How can a small protein grip a surface where exposed strand backbone and greasy side chains lie among lysines and arginines? It has to satisfy hydrogen bonds, cover hydrocarbon and accommodate charge all at once. That was the problem posed by our target, the bacterial type IV secretion system putative lipoprotein VirB7.

The target sequence was: MKKLFIAALAVVALAGCKEEGGAFVGQWKNNAKMPETITVTEASGGYRAVAQIDEDKKGYMNVEVVLKAESDKLLVRDKDGKRALEIAADGKMTSYLRHGKDDTFTKVN

The starting design, a 69-residue minibinder, was: DRVSPAEARELLELARRDARAFVERLRENPRGVTISYEGVTLTGRGVTSPELAERVRDKVLAIFDAADQ

Predicted complex (target, then binder):
């Protein structure tokens, strides 16, 4: 019965109450000459990541991306499912939102 | 602030093929350039540093170039 599928999907969503992507929530910073901050917040049905560089007089960059949890260690882009943020076993986060270079971030709060 | 779809494609082509022209295009728009596509919004504002322009280029390529494949 199709009605039971709908109810089961709702129950599965609640059963994931350990916040499958919850370890991502917070602020992350890389150790780069030009530091980047990624702030992850909960949003309806997923997560929002804001990557920011603010270099005062040199300029400002802001990238906002909608993500969903693929696992407790992987957020993917909501639109196409491509990898976006991944937490490694050591607790550091890799960002795939930079061409030609893996970016590694440490949680700062 | 928000560029047209045609301007966004031109910026992406510059990011791919001509890093210097891409940097100059960003610097010519001190109030900022905002690109939105497929659940991503990127803003570069007051980008006077070549180093920051290069980082913006890296973001554009990672996010928007992959979307074109």
């Amino acid at each position: 019965m199709k009605k039971l599928f709908i109810a089961a999907l709702a129950v599965v969503a609640l059963a994931g109450c350990k916040e499958e992507g919850g370890a991502f929530v917070g602020q992350w910073k890389n150790n780069a000459k030009m530091p980047e901050t990624i702030t992850v917040t909960e949003a309806s049905g997923g997560y929002r990541a804001v990557a920011q560089i603010d270099e005062d007089k040199k300029g400002y960059m802001n990238v906002e991306v909608v993500l969903k949890a693929e696992s407790d260690k992987l957020l993917v882009r909501d639109k196409d499912g491509k990898r976006a943020l991944e937490i490694a076993a050591d607790g550091k986060m890799t960002s795939y939102l930079r061409h030609g270079k893996d970016d590694t971030f440490t949680k700062v709060n | 602030d928000r560029v047209s779809p045609a301007e966004a494609r031109e910026l992406l082509e510059l990011a791919r093929r001509d890093a210097r022209a891409f940097v100059e295009r960003l610097r010519e728009n001190p109030r900022g350039v905002t690109i939105s596509y497929e659940g991503v919004t990127l803003t570069g504002r007051g980008v006077t540093s070549p180093e920051l322009a290069e980082r913006v280029r890296d973001k554009v390529l990672a996010i928007f170039d992959a979307a074109d494949q």

Every complex here was modeled, and every binding outcome was predicted from those models rather than measured.

At the start, the binder's second strand paired with the target's backbone at Y60, N62 and E64, while its third helix lay across target I53, M61, V63 and the loop from L97 to H99. A script chose the substitutions, and each variant was built on and compared with the best design so far, which I'll call the reference.

## Variant 1

We began with G to F at position 44, G to E at position 46 and A to N at position 62. The combination scored far below the reference. Both glycines had only brushed the target, whereas binder A62 had rested against target L97, R98 and H99. The variant could not be placed reliably, so no new contacts were available to explain the loss.

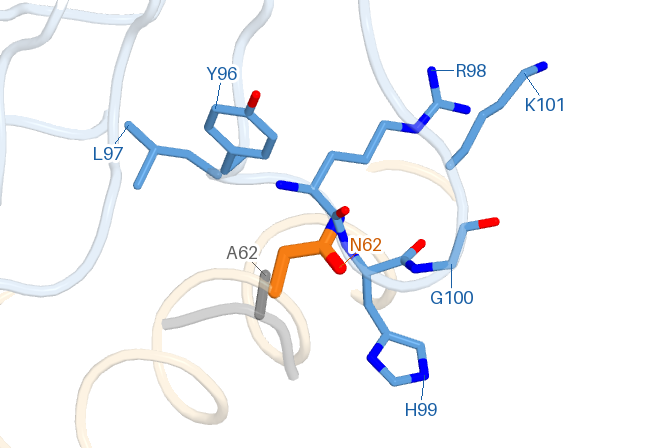
A to N at position 62, overlaid on the earlier pose near target L97, R98 and H99, with the old side chain gray, the new one orange and target residues blue. Each close-up shows one of several predicted models, with close polar atoms joined by dashes; some don't hold up in repeat predictions, and the text doesn't count them.

## Variant 2

A to G at position 66 left the prediction essentially unchanged, and the reference stayed. This loop alanine had just grazed target K82, and glycine made no lasting contact, so the methyl group seemed to contribute little.

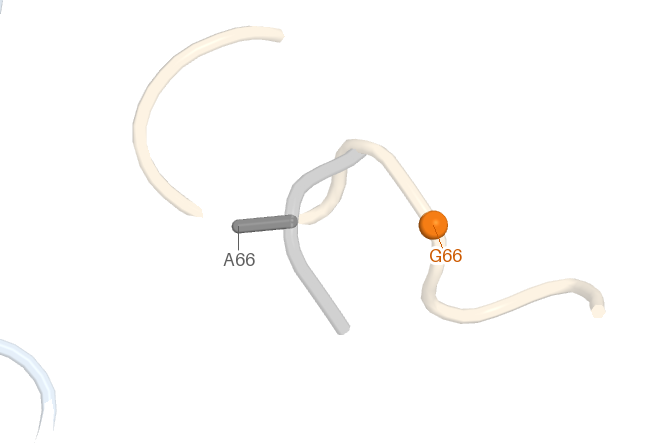
A to G at position 66, with the old binder overlaid on the new pose and no target residue near enough to draw.

## Variant 3

Next came T to A at position 48, L to F at position 52 and R to Y at position 55. Together they were expected to hurt badly. In the loop, alanine lost threonine's hydrogen bonds to the backbone of target K57 and K58. On the helix, both new rings reached target M61, but the salt bridge to target E36 became a hydrogen bond. The added packing may not have repaid the lost polar contacts.

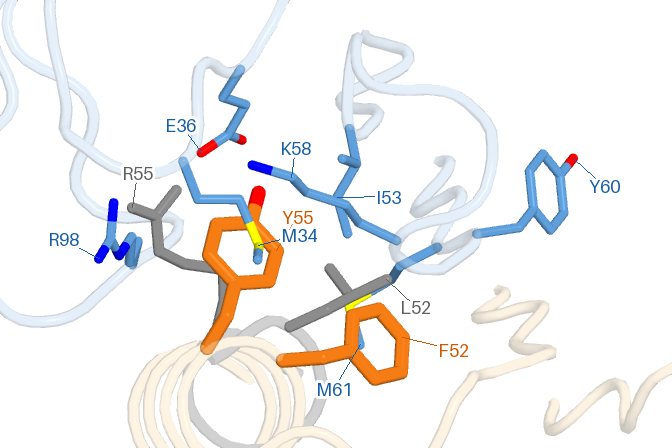
R to Y at position 55 and L to F at position 52, near target M34, E36, I53 and M61.

## Variant 4

With E to Q at position 51, the design scored about level with the reference, and the substitution was not kept. Either helix residue only skimmed target M34, suggesting that this charge mattered little here.

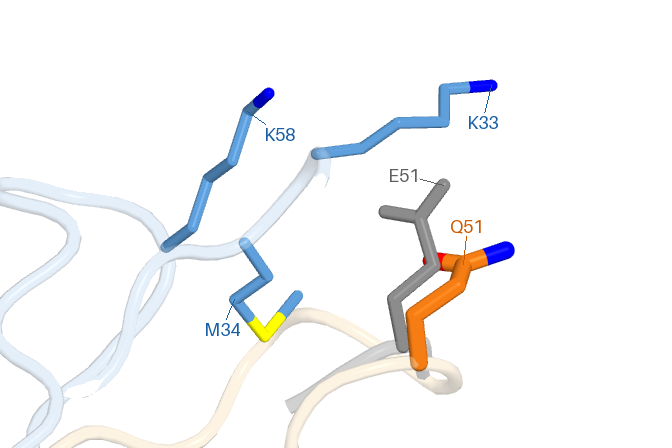
E to Q at position 51, beside target K33, M34 and K58.

## Variant 5

L to W at position 52 scored far below the reference. Tryptophan retained leucine's contacts with target M34, I53, G59 and Y60 and added E55 and M61. However, backbone hydrogen bonds to target K58 and V66 disappeared, at opposite ends of the paired strand. Perhaps the bulky ring fitted only by shifting the binder.

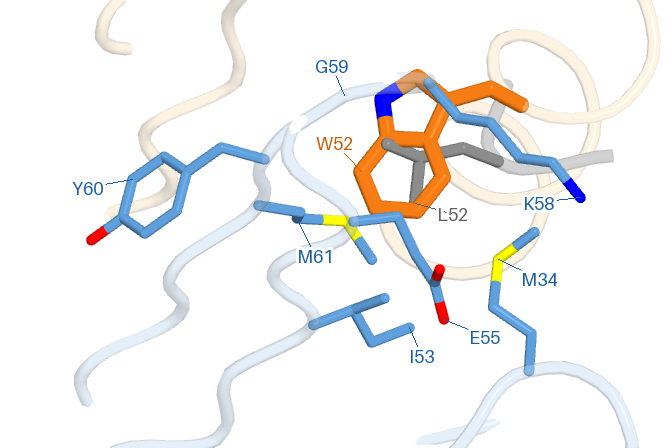
L to W at position 52, among target M34, I53, Y60 and M61.

## Variant 6

K to Y at position 59 was expected to help, and this design became the reference. The helix lysine had formed a salt bridge with target E36 while lying against M61 and V63. Tyrosine hydrogen-bonded to the same glutamate and extended the packing to target A51, L97 and R98. A ring with a polar tip apparently suited this hydrophobic patch with an acid at its edge.

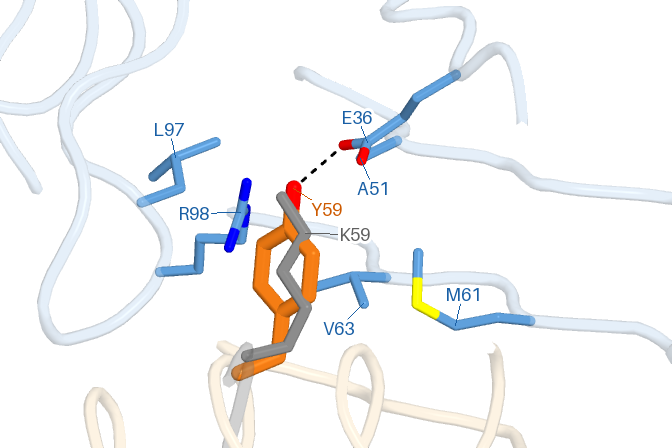
K to Y at position 59, among target E36, A51, M61, V63 and L97.

## Variant 7

Then came T to S at position 48, A to F at position 62 and I to Q at position 63. The trio scored above the reference and was carried forward. Serine preserved the backbone bond to target K58. Phenylalanine kept alanine's contacts with target R98 and H99 and also reached R77, K82 and L97. Where isoleucine had by then lacked a stable contact, glutamine met target V65 and bonded to the backbone of L97. Broader coverage by the helix plausibly helped, though no single substitution could take the credit.

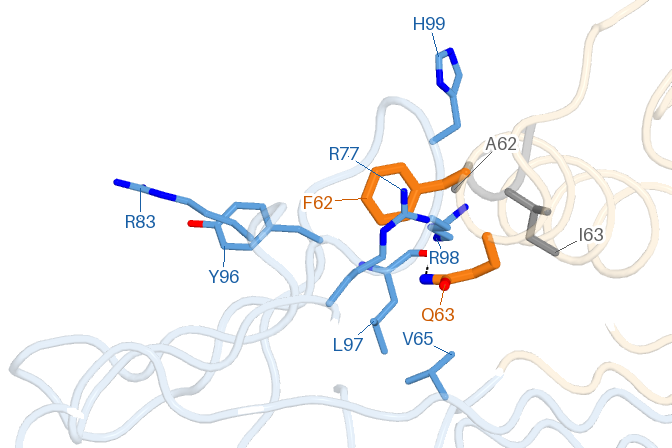
A to F at position 62 and I to Q at position 63, near target V65, R77, L97 and H99.

## Variant 8

Combining T to L at position 41, V to W at position 56 and Q to I at position 63 was expected to hurt greatly. The first two retained their respective contacts with target E64 and M61. Isoleucine, lacking an amide, lost the hydrogen bond to target L97, and binder F62 slipped off target R98 and H99. The end of the helix may have been unseated.

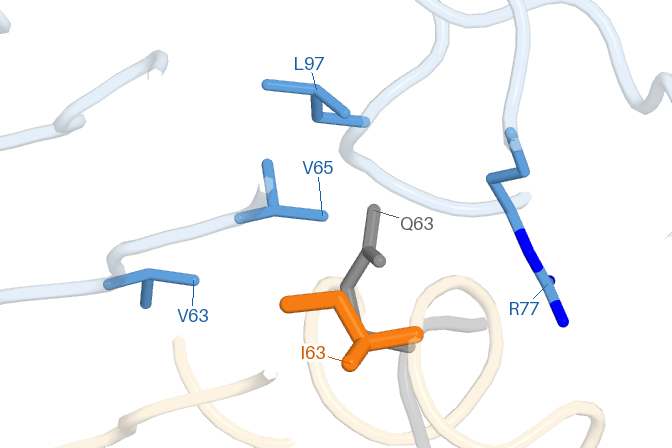
Q to I at position 63, near target V63, V65, R77 and L97.

## Variant 9

On its own, R to L at position 55 scored below the reference. Leucine still touched target I53 and R98, but gave up M34, M61 and the salt bridge to E36. Arginine's reach and charge seemed to outweigh any repulsion from the target's nearby R98.

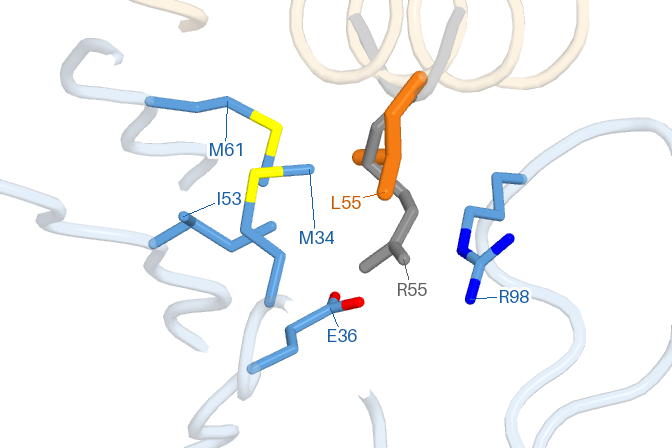
R to L at position 55, among target M34, E36, I53, M61 and R98.

## Variant 10

This variant carried E to D at position 38, G to K at position 44 and E to V at position 51. It scored far below the reference. Aspartate kept the salt bridge to target K79 with less packing, and the other two positions held their contacts. Elsewhere, binder G46 and S48 lost their bonds to the target backbone. The local contacts did not reveal which substitution was responsible.

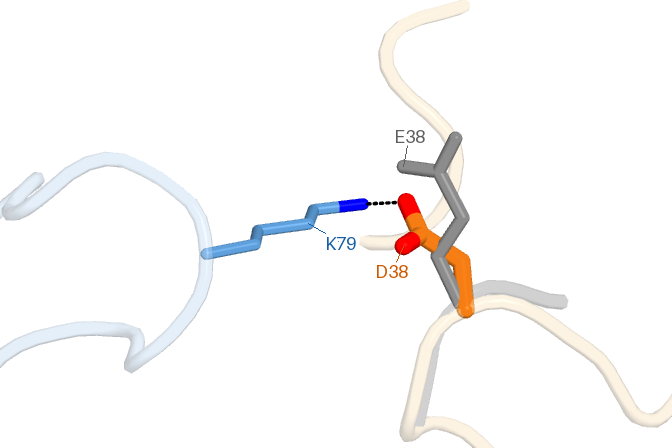
E to D at position 38, beside target K79.

## Variant 11

E to W at position 54 was expected to hurt severely. Glutamate had only grazed target K101, and tryptophan found no stable partner. That small change hardly explained the outcome, although indirect effects were possible: binder G46 lost its bond to target G59, and binder D65 its salt bridge to target R77.

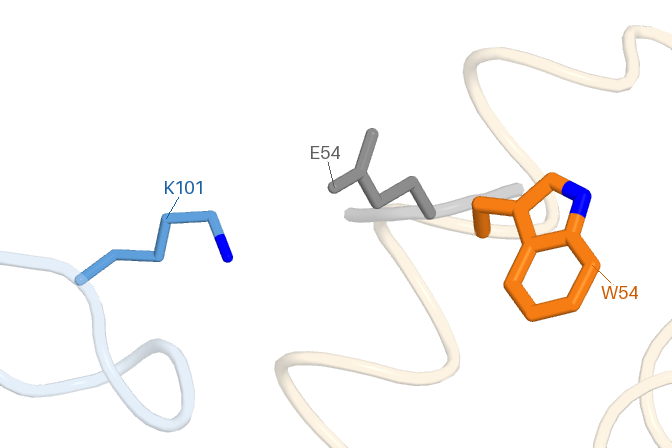
E to W at position 54, beside target K101.

## Variant 12

R to Y at position 55, Y to K at position 59 and F to A at position 62 together scored far below the reference. The salt bridge to target E36 passed from position 55 to 59, but lysine missed target A51 and M61, and alanine no longer reached target R77, K82 or L97. The reduced coverage probably contributed.

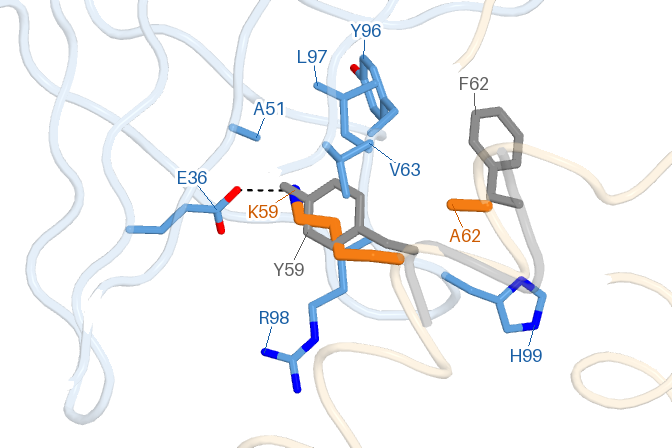
Y to K at position 59 and F to A at position 62, near target E36, V63, L97 and R98.

## Variant 13

For V to R at position 40, the prediction fell far below the reference. This strand valine had sat against target V65. Arginine left that contact and lay near target R77 and K79, so a hydrophobic match was likely traded for repulsion between positive charges.

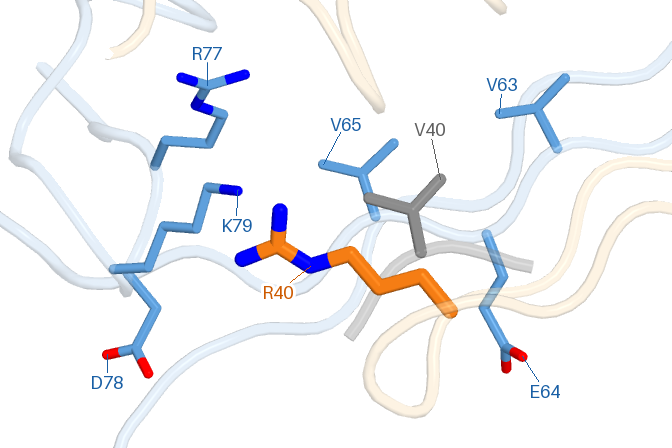
V to R at position 40, near target V65, R77 and K79.

## Variant 14

Here the substitutions were T to V at position 41, R to V at position 55 and Y to W at position 59. They were expected to hurt greatly. The strand's backbone bond to target E64 survived, and tryptophan packed widely, including on target I53 and M61. Yet neither helix position engaged target E36 any longer, and binder G46 and S48 lost their backbone bonds. Packing apparently could not replace those polar links.

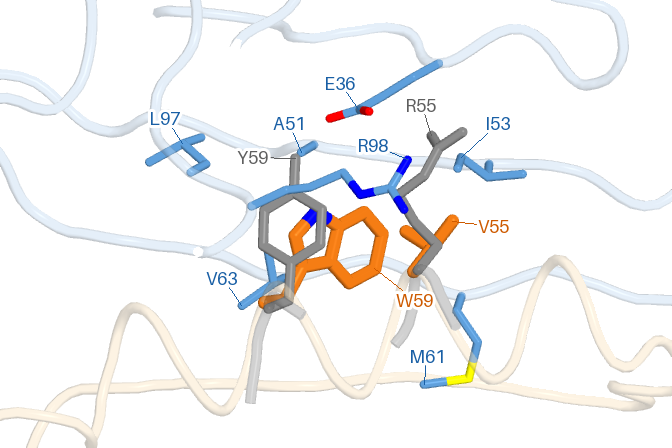
Y to W at position 59 and R to V at position 55, near target E36, I53, M61 and R98.

## Variant 15

With T to I at position 43, E to V at position 51 and V to L at position 56, the design scored far below the reference. Isoleucine kept the backbone bond to target N62 and added contact with Y60, while position 51 still met target M34. Leucine, though larger than the valine it replaced, only brushed target M61. A poorer fit was possible, but the cause was not isolated.

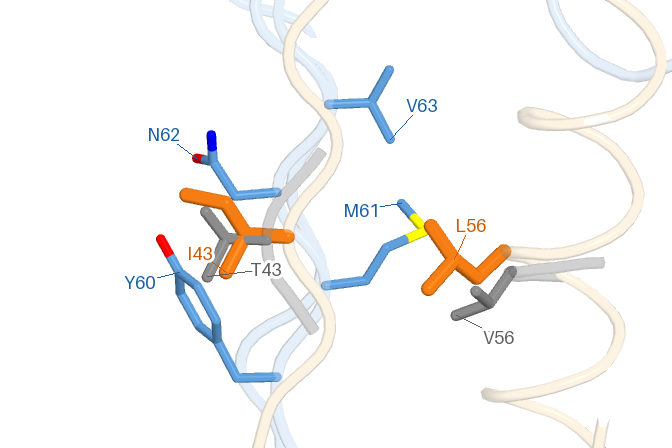
T to I at position 43 and V to L at position 56, along target Y60 to V63.

## Variant 16

G to V at position 44 scored above the reference and was kept. Both residues merely skimmed target Y60, and no new contact appeared, so the interface did not explain the gain. Valine generally favors strands and may have steadied this one. The earlier phenylalanine and lysine here had come with other substitutions, preventing a clean comparison.

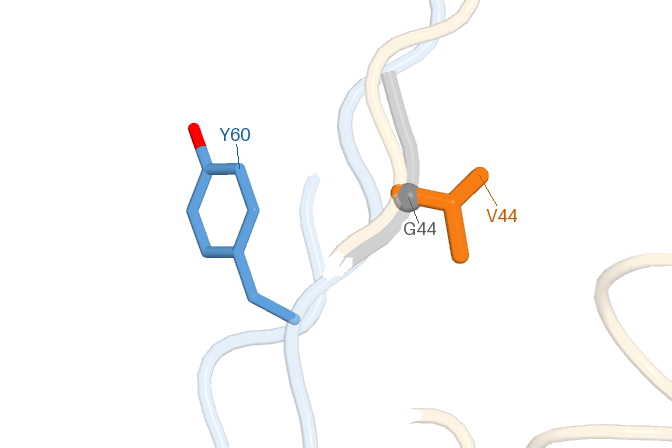
G to V at position 44, beside target Y60.

## Variant 17

T to S at position 43, D to Q at position 58 and D to S at position 65 were jointly expected to hurt. The backbone bonds at positions 43 and 58 persisted. However, salt bridges to target R98, R77 and K79 gave way to hydrogen bonds with target R98 and K82. This basic region seemed to prefer acidic partners.

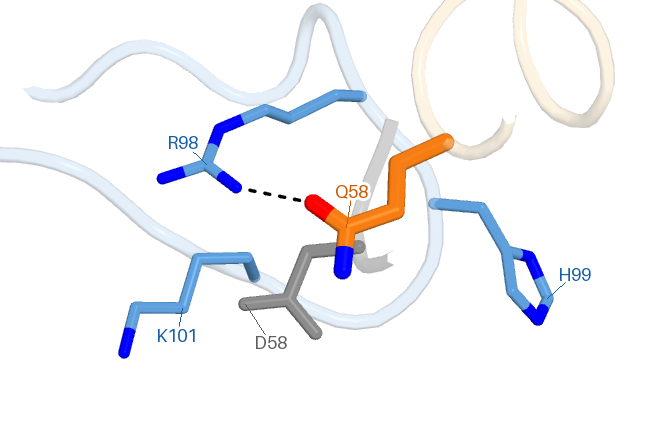
D to Q at position 58, near target R98, H99 and K101.

## Variant 18

Changing Y to I at position 59 put the design far below the reference. Isoleucine still met target M61, V63 and R98, but lost A51, L97 and the hydrogen bond to E36. Hydrophobicity alone seemed insufficient without tyrosine's length and hydroxyl.

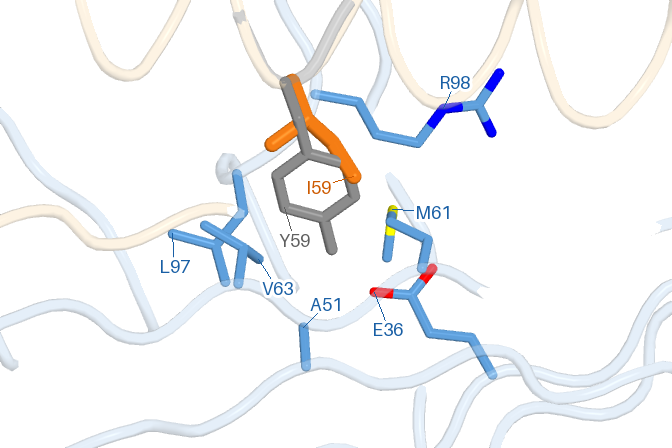
Y to I at position 59, among target E36, A51, M61, V63 and L97.

## Variant 19

G to E at position 46, L to Q at position 52 and R to W at position 55 were expected to hurt badly as a set. Glutamate lost glycine's backbone bond to target G59, and glutamine lost leucine's contacts with target M34 and G59. Tryptophan spread widely, but binder Y59 came off target M61 and binder S48 released target K58, which suggested crowding or a distorted loop.

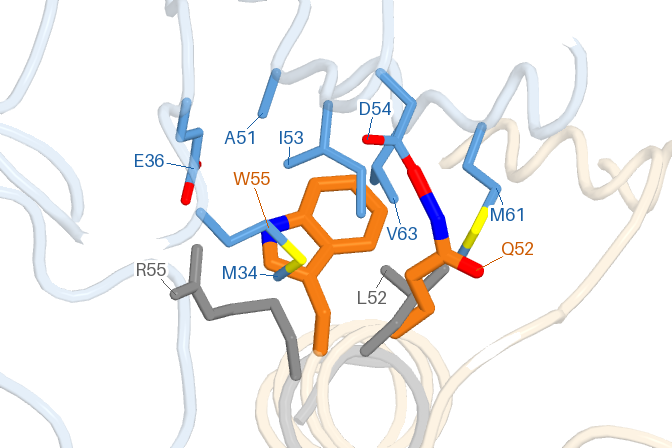
R to W at position 55 and L to Q at position 52, near target M34, E36, I53 and M61.

## The design and its target

The best design was variant 16, which scored far above the start and had a confidently predicted interface. It carried G to V at position 44, T to S at position 48, K to Y at position 59, A to F at position 62 and I to Q at position 63.

Its sequence was: DRVSPAEARELLELARRDARAFVERLRENPRGVTISYEGVTLTVRGVSSPELAERVRDYVLFQFDAADQ

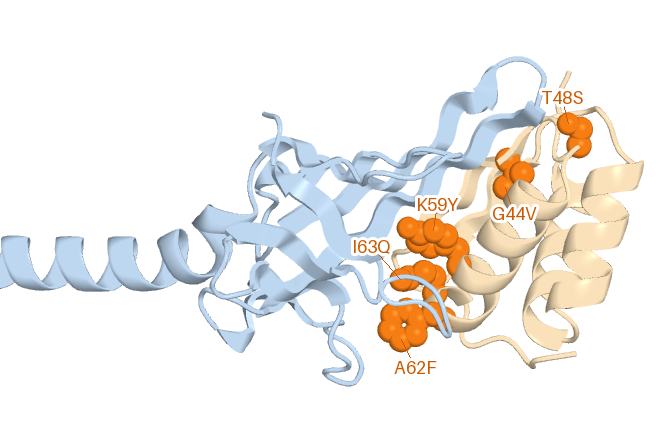
The whole final complex, with the target pale blue, the binder pale orange and side chains that differ from the start as orange spheres.

So what did this target want? The predictions favored backbone pairing from binder T41, T43, R45, G46 and S48 to the target stretch from K58 to E64, with valines at binder positions 40 and 44. On the helix, they favored modest hydrophobic side chains at 52 and 56, and arginine at 55 and tyrosine at 59, which both covered target M61 while engaging E36.

Phenylalanine at 62 and glutamine at 63 extended the interface around target L97, and acids at binder positions 38, 54, 58 and 65 met the target's lysines and arginines, although most evidence for these came from combined substitutions.

The predictions disfavored positive charge at binder position 40, tryptophan at 52 or 54, and purely aliphatic residues at 55 or 59. Above all, they favored added packing when the backbone pairing and the polar links to target E36 were preserved with it.